Designing a minibinder against a GT-D fold-like domain-containing protein

The surface that this 77-residue helical minibinder covers is a patchwork of loops and helices on a GT-D fold-like domain-containing protein, with nonpolar side chains set among polar groups, lysines and arginines. Every structure and binding outcome described here is computed, and none is measured.

The target sequence, which may be one domain of the protein, is: MTDPKYLEIDEVLKRLKLALDQHQPFSLIRIGDGENLVLAQDTVWPMEKVLQERWAVKANLGQKGLFLPNTELRDAVAEAVSKASIAGILPYDDESIKAPSYMKRELTDQVFAHYDLSPALTCHACLNRYLAETPAFWNILENRRILLVTRTAAEVKPVLEAEPYGLHIAHTIAFHQYEQMPETLGWIAAHKDDFDIALFSCGVNAVVLAQKTAELTGKVGIDFGKAINIVMFGKAN

The starting binder is: SSEEEIVARYELLTKQAVNSIEMDADDQLYLLSMIQESGVKDLGEQIDQLLEWAKKNLDPDELKKVEALVAEIRAEQ

Computed backbone of the complex, before any changes:
């Protein structure tokens, strides 16, 4: 068994910069409580247990950009974990996500065992939040053509183009929910020469989108998660 | 910034808060605390939108925190 190597933010940034500089595929994904629950569907938990969870109830009210049951997304997430360059996972003592402890690292271990998943490189699942607060991350993006994929991409674009970021948001995609995944991936594949890096704030869908972007285009895909809110509210300073 | 410019800024932030897939209770409370600290009294519409979103989307214990902060803000105005 190959032990995973846990990366701190500075090593993640070095690998990201290298991938961009050398035009190599790179994907950074994260597996939180929602991703665990999606992976748990009729694998390590019966579907009825999955659907009783508060996260699933909220998803089925339209809050998470997907509806459950969704075993196609389940399998796509598992595939993305097997292929991603770096997978963020929760530590056993996580206090950064407001979810029951049984839905955090304990569930990650169970679903990873079920799918025989063993990412060689891992980091903190919430590292994307720290990226937004890290000037070195923004410096790496300074001369890149960025694809921004999230529901509010049109509103975020001018914020990222203005000071202090000064970034080049070459394209935006307004991504609302799972059903848009085929057309979004189709666009990405057809426009691979139009961007260098894609930032996805799309909930669980971002895991698949980020990994598939790297696979389909040879470019960089980042599960950007809540970092987009940090940008908009100015929390990152 | 003029009060008009500050109000326009909070209109944008509120639009983000009620439309983002990534929004949660902490983000709602943070934005409301920003509104409170701003001292601007013409943000009632934004407060109403945030509260309406919270009523639809947050757990009962989270909603109580949002409602308490909204009540505090309204009492100061």
């Amino acid at each position: 068994m190959t032990d995973p190597k846990y990366l701190e933010i500075d090593e993640v940034l070095k690998r990201l910069k290298l991938a961009l500089d050398q035009h190599q595929p790179f994907s950074l994904i994260r597996i939180g409580d929602g991703e665990n629950l999606v992976l748990a569907q009729d694998t390590v938990w019966p579907m009825e247990k999955v659907l009783q969870e508060r996260w699933a109830v909220k998803a089925n009210l339209g809050q998470k950009g997907l509806f459950l049951p969704n075993t196609e997304l389940r399998d796509a997430v598992a595939e993305a974990v097997s292929k991603a360059s770096i997978a963020g996972i929760l530590p056993y003592d996580d206090e950064s996500i407001k979810a029951p402890s049984y839905m955090k690292r304990e569930l990650t271990d169970q679903v990873f065992a079920h799918y025989d998943l063993s990412p060689a490189l891992t980091c903190h699942a919430c590292l994307n939040r720290y990226l937004a607060e890290t000037p070195a991350f923004w410096n790496i993006l300074e001369n890149r053509r960025i694809l921004l994929v999230t529901r509010t991409a049109a509103e975020v674009k001018p914020v990222l183009e203005a000071e202090p970021y000064g970034l080049h948001i070459a394209h935006t995609i307004a991504f609302h929910q799972y059903e848009q995944m085929p057309e979004t991936l189709g666009w990405i594949a057809a426009h691979k020469d139009d961007f260098d890096i894609a930032l996805f704030s799309c909930g669980v869908n971002a895991v698949v989108l980020a990994q598939k972007t790297a696979e389909l285009t040879g470019k960089v895909g980042i599960d950007f998660g809540k970092a987009i809110n940090i940008v908009m509210f100015g929390k990152a300073n | 910034s003029s009060e008009e410019e500050i109000v326009a800024r909070y209109e944008l932030l509120t639009k983000q808060a009620v439309n983002s897939i990534e929004m949660d209770a902490d983000d709602q409370l943070y934005l409301l605390s920003m509104i409170q600290e701003s001292g601007v009294k013409d943000l009632g519409e934004q407060i109403d939108q945030l509260l309406e979103w919270a009523k639809k989307n947050l757990d009962p214990d989270e909603l109580k925190k949002v409602e308490a902060l909204v009540a505090e803000i309204r009492a100061e105005q």

The binder's first two helices and the loop between them lie against the target around Arg151 to Glu155, Ser201 to Gly203 and Gly225 to Lys235. A script chooses the swaps, making each candidate from the best design so far. Swapped residues always belong to the binder, and the residues they touch belong to the target.

The first candidate changes serine 20 to leucine, in the loop, where the serine hydrogen-bonds to Asn229. For this variant, predicted affinity declines sharply. No reliable complex emerges, possibly because leucine is bulkier and its side chain cannot form that bond.

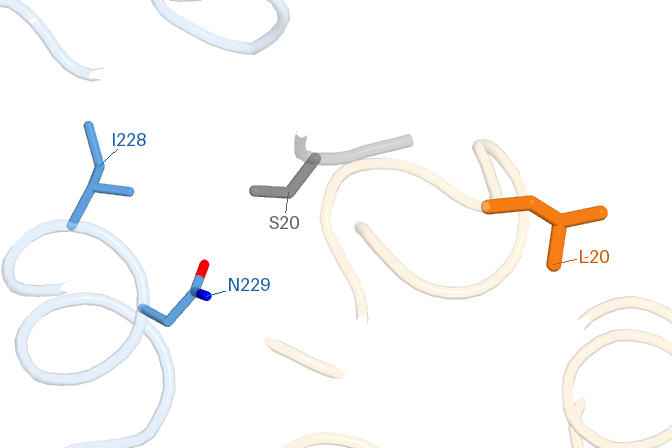
Serine 20 to leucine, overlaid on the earlier pose near target Ile228 and Asn229, with the old side chain gray, the new one orange and target residues blue. Dashes in these pictures mark polar contacts in a single prediction; only those that persist from model to model count as bonds in the text.

Tyrosine 30 to histidine alters a second-helix residue that rests against Phe233 and Lys235. It seems from the prediction that this variant binds far less strongly than the starting design. Its placement is uncertain, so there are no contacts to explain the loss.

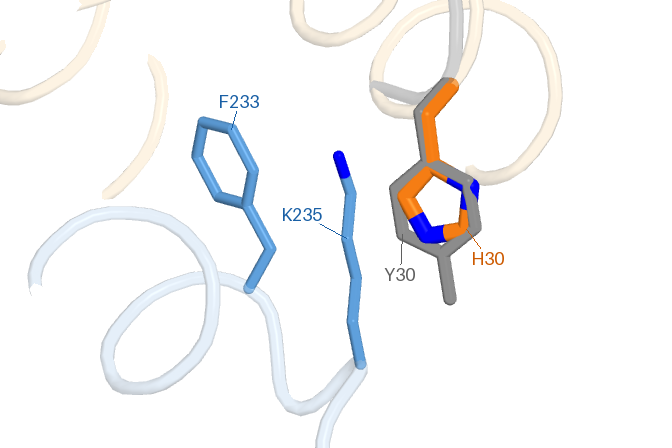
Tyrosine 30 to histidine, overlaid on the earlier pose beside target Phe233 and Lys235.

The next candidate combines lysine 15 to arginine, tyrosine 30 to valine, methionine 34 to tryptophan and asparagine 57 to serine. Lys15 forms a salt bridge with Glu155, Tyr30 meets Phe233 and Lys235, Met34 grazes Phe233, and Asn57 hydrogen-bonds to Gln63. Against the target, this variant is predicted to perform worse than the best design so far. Arg15 keeps the bridge and Trp34 takes over the tyrosine's partners, but Ser57 lacks the hydrogen bond, and binder Val30 and Leu31 lose contact with Phe233. Those losses may matter, though no single swap can be blamed.

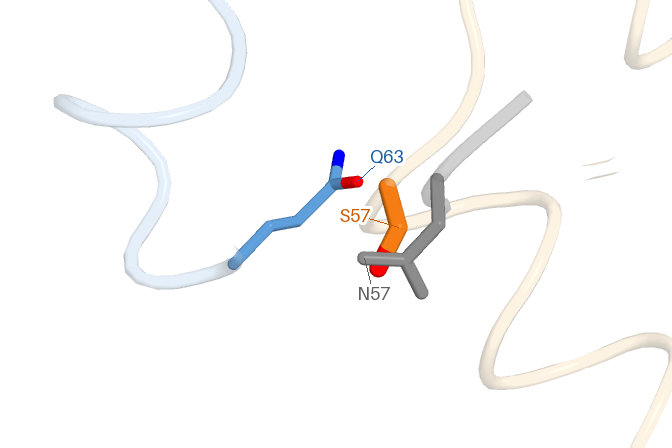
Asparagine 57 to serine beside target Gln63.

Leucine 12 to histidine changes a first-helix residue lying against Glu155 and Met232. Relative to the starting design, it is expected to bind much worse. Histidine touches the same residues, so the contacts do not account for the drop.

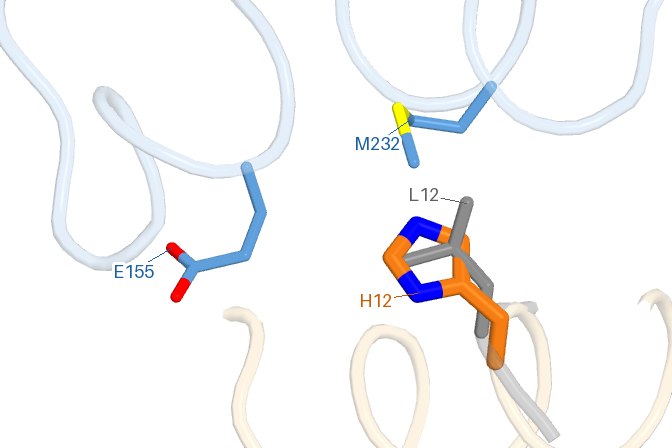
Leucine 12 to histidine with target Glu155 and Met232.

Leucine 12 to tryptophan puts a larger ring at that same spot by Glu155 and Met232. The short version of the prediction: likely no change. Trp12 trades Met232 for Val159. Binder Gln16 gains contact with Glu155 but loses its hydrogen bonds, and binder Lys15 loses its salt bridge, so new packing may offset lost polar contacts. The swap is not kept.

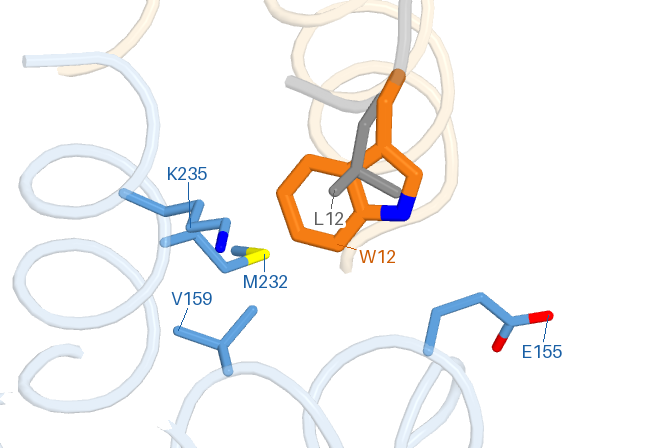
Leucine 12 to tryptophan among target Glu155, Val159 and Met232.

Glutamate 22 to methionine replaces a loop residue that nestles against Ser201, Gly225 and Lys226. Its side chain hydrogen-bonds to the backbone of Cys202 and Gly203, and its own backbone bonds to Asn229. For this variant, computed affinity falls steeply. No dependable pose is found, plausibly because methionine cannot match a carboxylate at accepting hydrogen bonds from backbone amides.

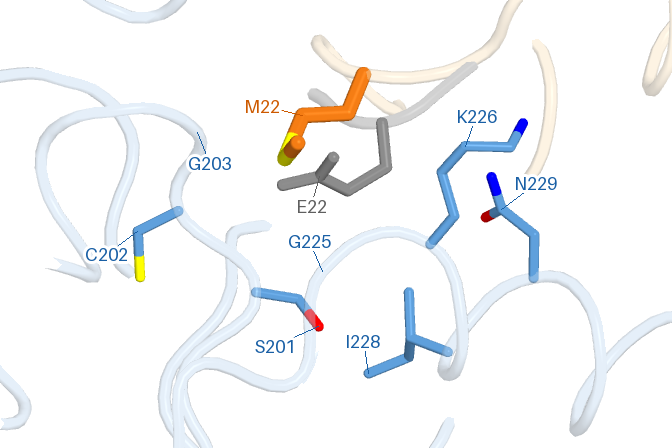
Glutamate 22 to methionine, overlaid on the earlier pose among target Ser201, Cys202, Gly203 and Lys226.

Tyrosine 30 to valine, now on its own, removes the ring that lies on Phe233 and Lys235. It seems that the modelled variant binds about as strongly as the starting design, which stays in place. Valine only brushes Phe233 and Ala236, suggesting that the tyrosine's packing is dispensable.

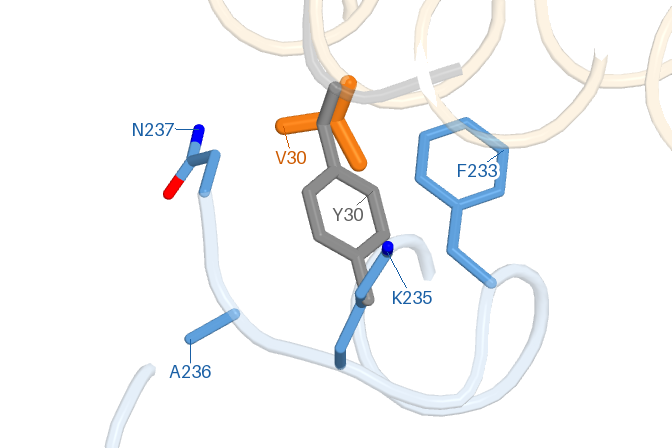
Tyrosine 30 to valine near target Phe233, Lys235 and Ala236.

Aspartate 27 to glycine removes a second-helix side chain that pairs with Lys226, hydrogen-bonds to Asn229 and touches Phe233. Against the target, this variant is predicted to perform far worse than the best design so far. It has no trustworthy pose. The lost contacts may contribute, but glycine's flexibility could also unsettle the helix, so this does not show that the charge is needed.

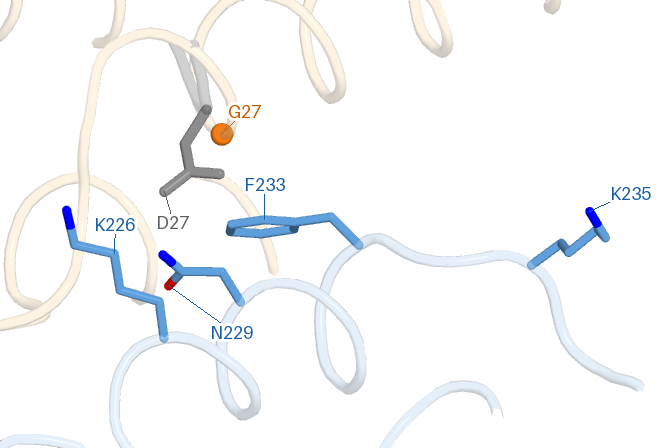
Aspartate 27 to glycine with target Lys226, Asn229 and Phe233.

Aspartate 26 to glutamate lengthens the neighboring acid, which forms a salt bridge with Lys98. Relative to the starting design, predicted binding is about the same, and the swap is dropped. Glu26 loses the bridge and just skims Lys226, implying that the bridge adds little.

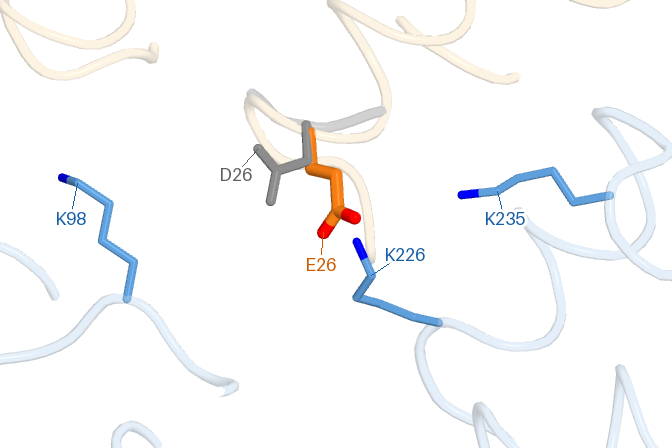
Aspartate 26 to glutamate near target Lys98 and Lys226.

Arginine 9 to leucine, isoleucine 21 to proline, glutamate 22 to alanine and aspartate 24 to asparagine come together. Arg9 grazes Met232, while in the loop Ile21 touches Lys64, Arg151, His176 and Cys202, Glu22 bonds to the target backbone, and Asp24 pairs with Lys226. In short, much worse binding is expected. The binder cannot be placed reliably, perhaps because the loop loses both acids while proline constrains its shape.

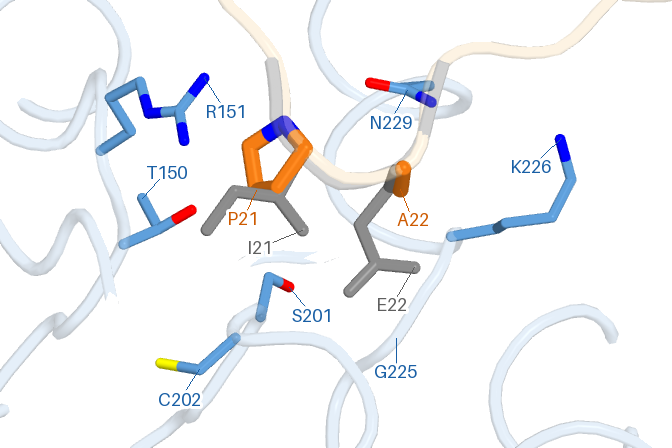
Glutamate 22 to alanine and isoleucine 21 to proline, overlaid on the earlier pose near target Arg151, Cys202 and Lys226.

Glutamine 16 to phenylalanine changes a first-helix residue that hydrogen-bonds to Thr152 and Asn229 and leans on Met232. For this variant, predicted affinity improves greatly, and it becomes the best design so far. The ring settles among Thr152, Glu155, Val156, Ile228, Asn229 and Met232. Filling this partly nonpolar hollow probably outweighs the loss of the glutamine's hydrogen bonds and of nearby contacts, such as the bond from binder Glu22 to target Cys202.

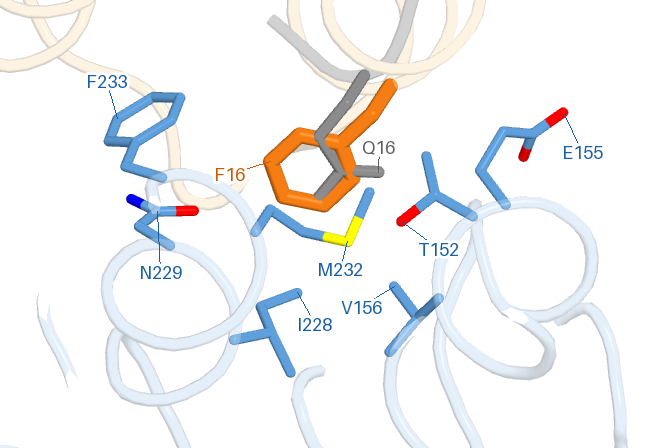
Glutamine 16 to phenylalanine among target Thr152, Val156, Ile228 and Met232.

With Phe16 carried forward, the next candidate changes asparagine 19 to glutamate, glutamate 22 to glutamine, tyrosine 30 to tryptophan and lysine 56 to serine. Asn19 bonds through its backbone to Arg151, Glu22 bonds to Gly203, Tyr30 rests on Phe233 and Lys235, and Lys56 brushes Gln63. It seems from the prediction that this variant binds far less strongly than the best design so far. No clear pose results. Losing the charge at position 22 is a plausible cause, though it is not isolated here.

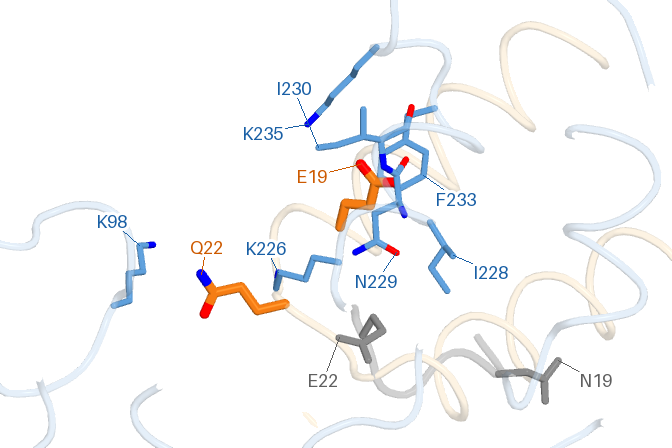
Glutamate 22 to glutamine and asparagine 19 to glutamate, overlaid on the earlier pose near target Lys226, Ile228 and Asn229.

Methionine 34 to glutamine alters a second-helix residue that now sits against Phe233. Against the target, the modelled variant performs on par with the best design so far and is not kept. Gln34 makes no lasting contact, so the methionine's contribution appears small.

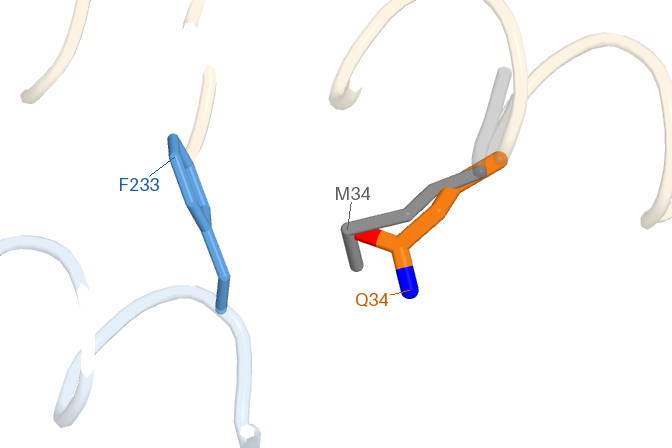
Methionine 34 to glutamine beside target Phe233.

Another candidate joins leucine 12 to histidine, tyrosine 30 to histidine, leucine 31 to phenylalanine and methionine 34 to glutamine. Leu12 touches Glu155 and Met232, and the others gather around Phe233. Relative to the best design so far, it is expected to bind about the same, so nothing carries forward. His12 and Gln34 hydrogen-bond to the backbones of Glu155 and Phe233 respectively, while Phe31 lies against Phe233 and His30 scarcely reaches it. The new bonds may balance lost packing, and the histidines' effects seem to depend on the surrounding sequence.

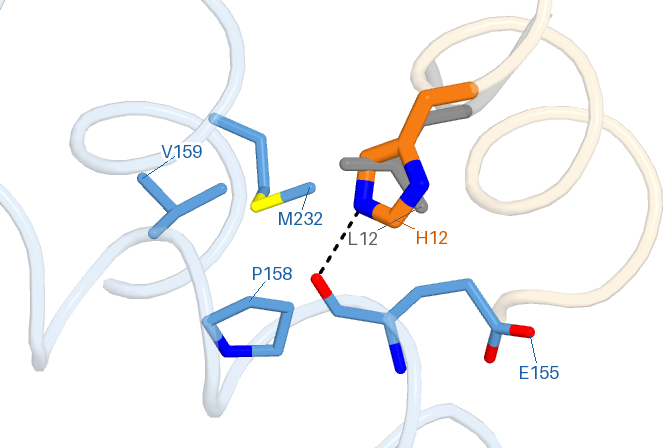
Leucine 12 to histidine near target Glu155, Pro158, Val159 and Met232.

Next come phenylalanine 16 to leucine, asparagine 19 to leucine, isoleucine 21 to valine and glutamate 22 to threonine. Phe16 fills the hollow by Val156, and the others contact Arg151, Cys202 and Gly203 respectively. The short version of the prediction: likely much worse binding. There is no convincing complex. Smaller side chains at positions 16 and 22 may fall short of their partners, but the effects cannot be separated.

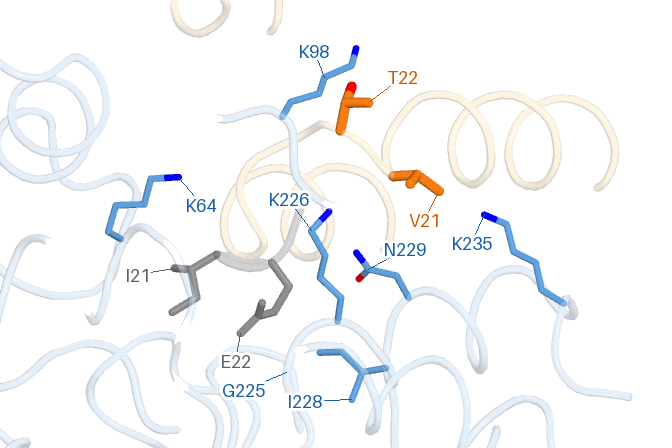
Glutamate 22 to threonine and isoleucine 21 to valine, overlaid on the earlier pose near target Lys64, Lys226 and Asn229.

Glutamate 11 to alanine, phenylalanine 16 to glutamine, isoleucine 35 to methionine and lysine 56 to glutamine make up another candidate. Glu11 and Ile35 have no consistent target contact, Phe16 occupies its hollow, and Lys56 grazes Gln63. For this variant, computed affinity declines sharply, and the pose is unresolved. Removing the ring is the likeliest cause, though the starting design docks with Gln16, so the other swaps may contribute.

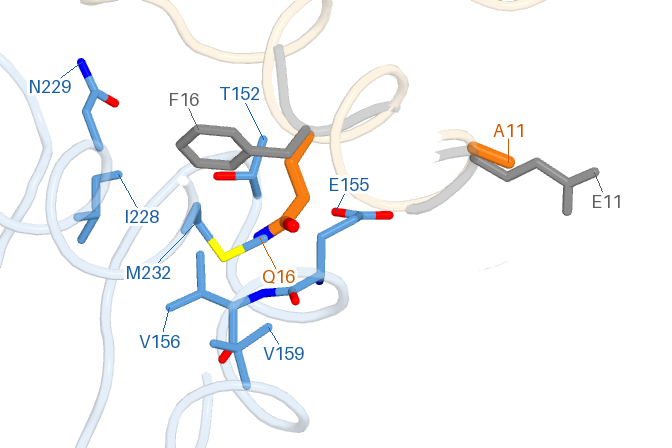
Phenylalanine 16 to glutamine and glutamate 11 to alanine, overlaid on the earlier pose near target Thr152, Val156 and Met232.

Asparagine 57 to histidine changes a third-helix residue resting against Gln63. It seems that the modelled variant binds about as strongly as the best design so far, and it is set aside. Histidine keeps the same partner, which may be why little changes.

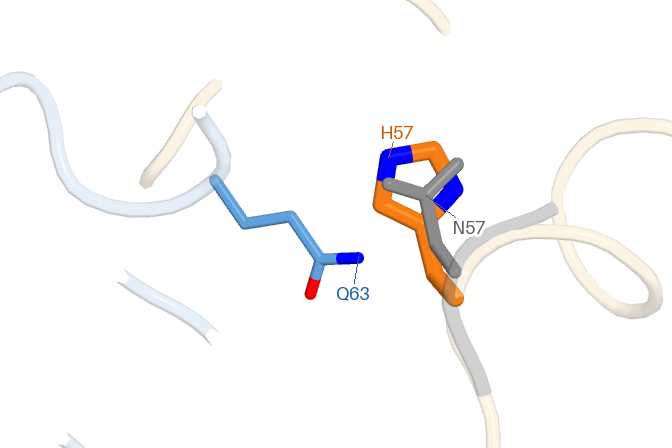
Asparagine 57 to histidine beside target Gln63.

Leucine 12 to histidine, aspartate 27 to alanine, tyrosine 30 to histidine and asparagine 57 to histidine are then combined. Leu12 touches Glu155 and Met232, Asp27 engages Lys226, Asn229 and Phe233, Tyr30 meets Phe233 and Lys235, and Asn57 touches Gln63. Against the target, this variant is predicted to perform better than the best design so far, and replaces it. His12 and His30 hydrogen-bond to the backbones of Glu155 and Phe233, and the backbone of His57 bonds to Lys58. Ala27 gives up the salt bridge but fits against Asn229 and Phe233. Binder Leu13 and Phe16 also reach Phe233, and Glu22 regains its bond to Cys202. A closer overall fit may explain the gain, which cannot be credited to any one swap.

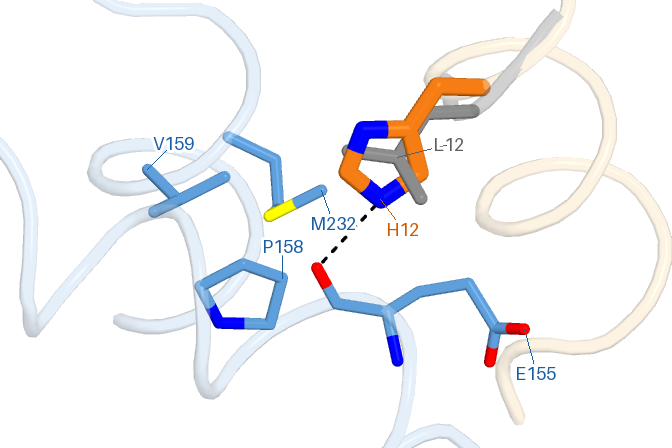
Leucine 12 to histidine with target Glu155, Pro158, Val159 and Met232.

This candidate is the best overall, carrying His12, Phe16, Ala27, His30 and His57. Its interface is confidently modelled, and it is predicted to bind far better than the start. Its sequence is: SSEEEIVARYEHLTKFAVNSIEMDADAQLHLLSMIQESGVKDLGEQIDQLLEWAKKHLDPDELKKVEALVAEIRAEQ

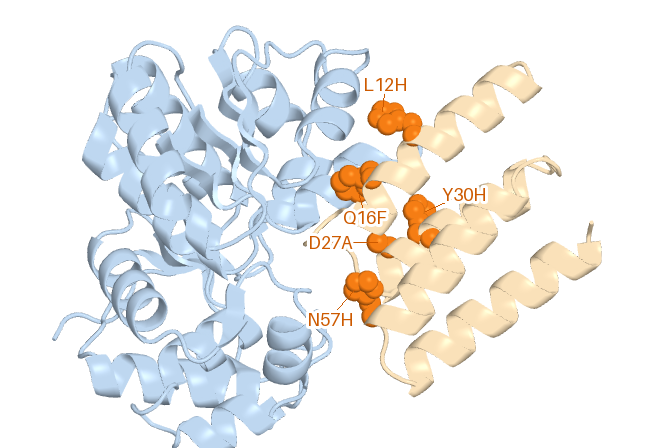
The whole final complex, with the target pale blue, the binder pale orange and side chains that differ from the start shown as orange spheres.

The predictions favor a binder anchored at positions 16 and 22. Phenylalanine at 16, the only swap to help on its own, fills the hollow lined by target Val156, Ile228 and Met232. Glutamate at 22 reaches the target backbone at Cys202 and Gly203, and every candidate that replaces it fares far worse. The favored binder loop also keeps a small polar Ser20, a nonpolar Ile21 and an acidic Asp24 facing target Lys226, although the latter two are never changed alone.

Around these anchors, the best model surrounds target Phe233 with nonpolar side chains at binder positions 13, 23, 27 and 31, and sets binder acids at 59, 61 and 62 against a basic patch of target Arg54, Lys58 and Lys98. Binder positions 26, 34 and 57 appear tolerant. The predictions argue against leucine at 20, glycine at 27 and losing the carboxylate at 22. Histidine at 12 or 30 needs care: each is strongly disfavored alone in the starting design, yet both belong to the best one, so they are best judged together with their neighbors.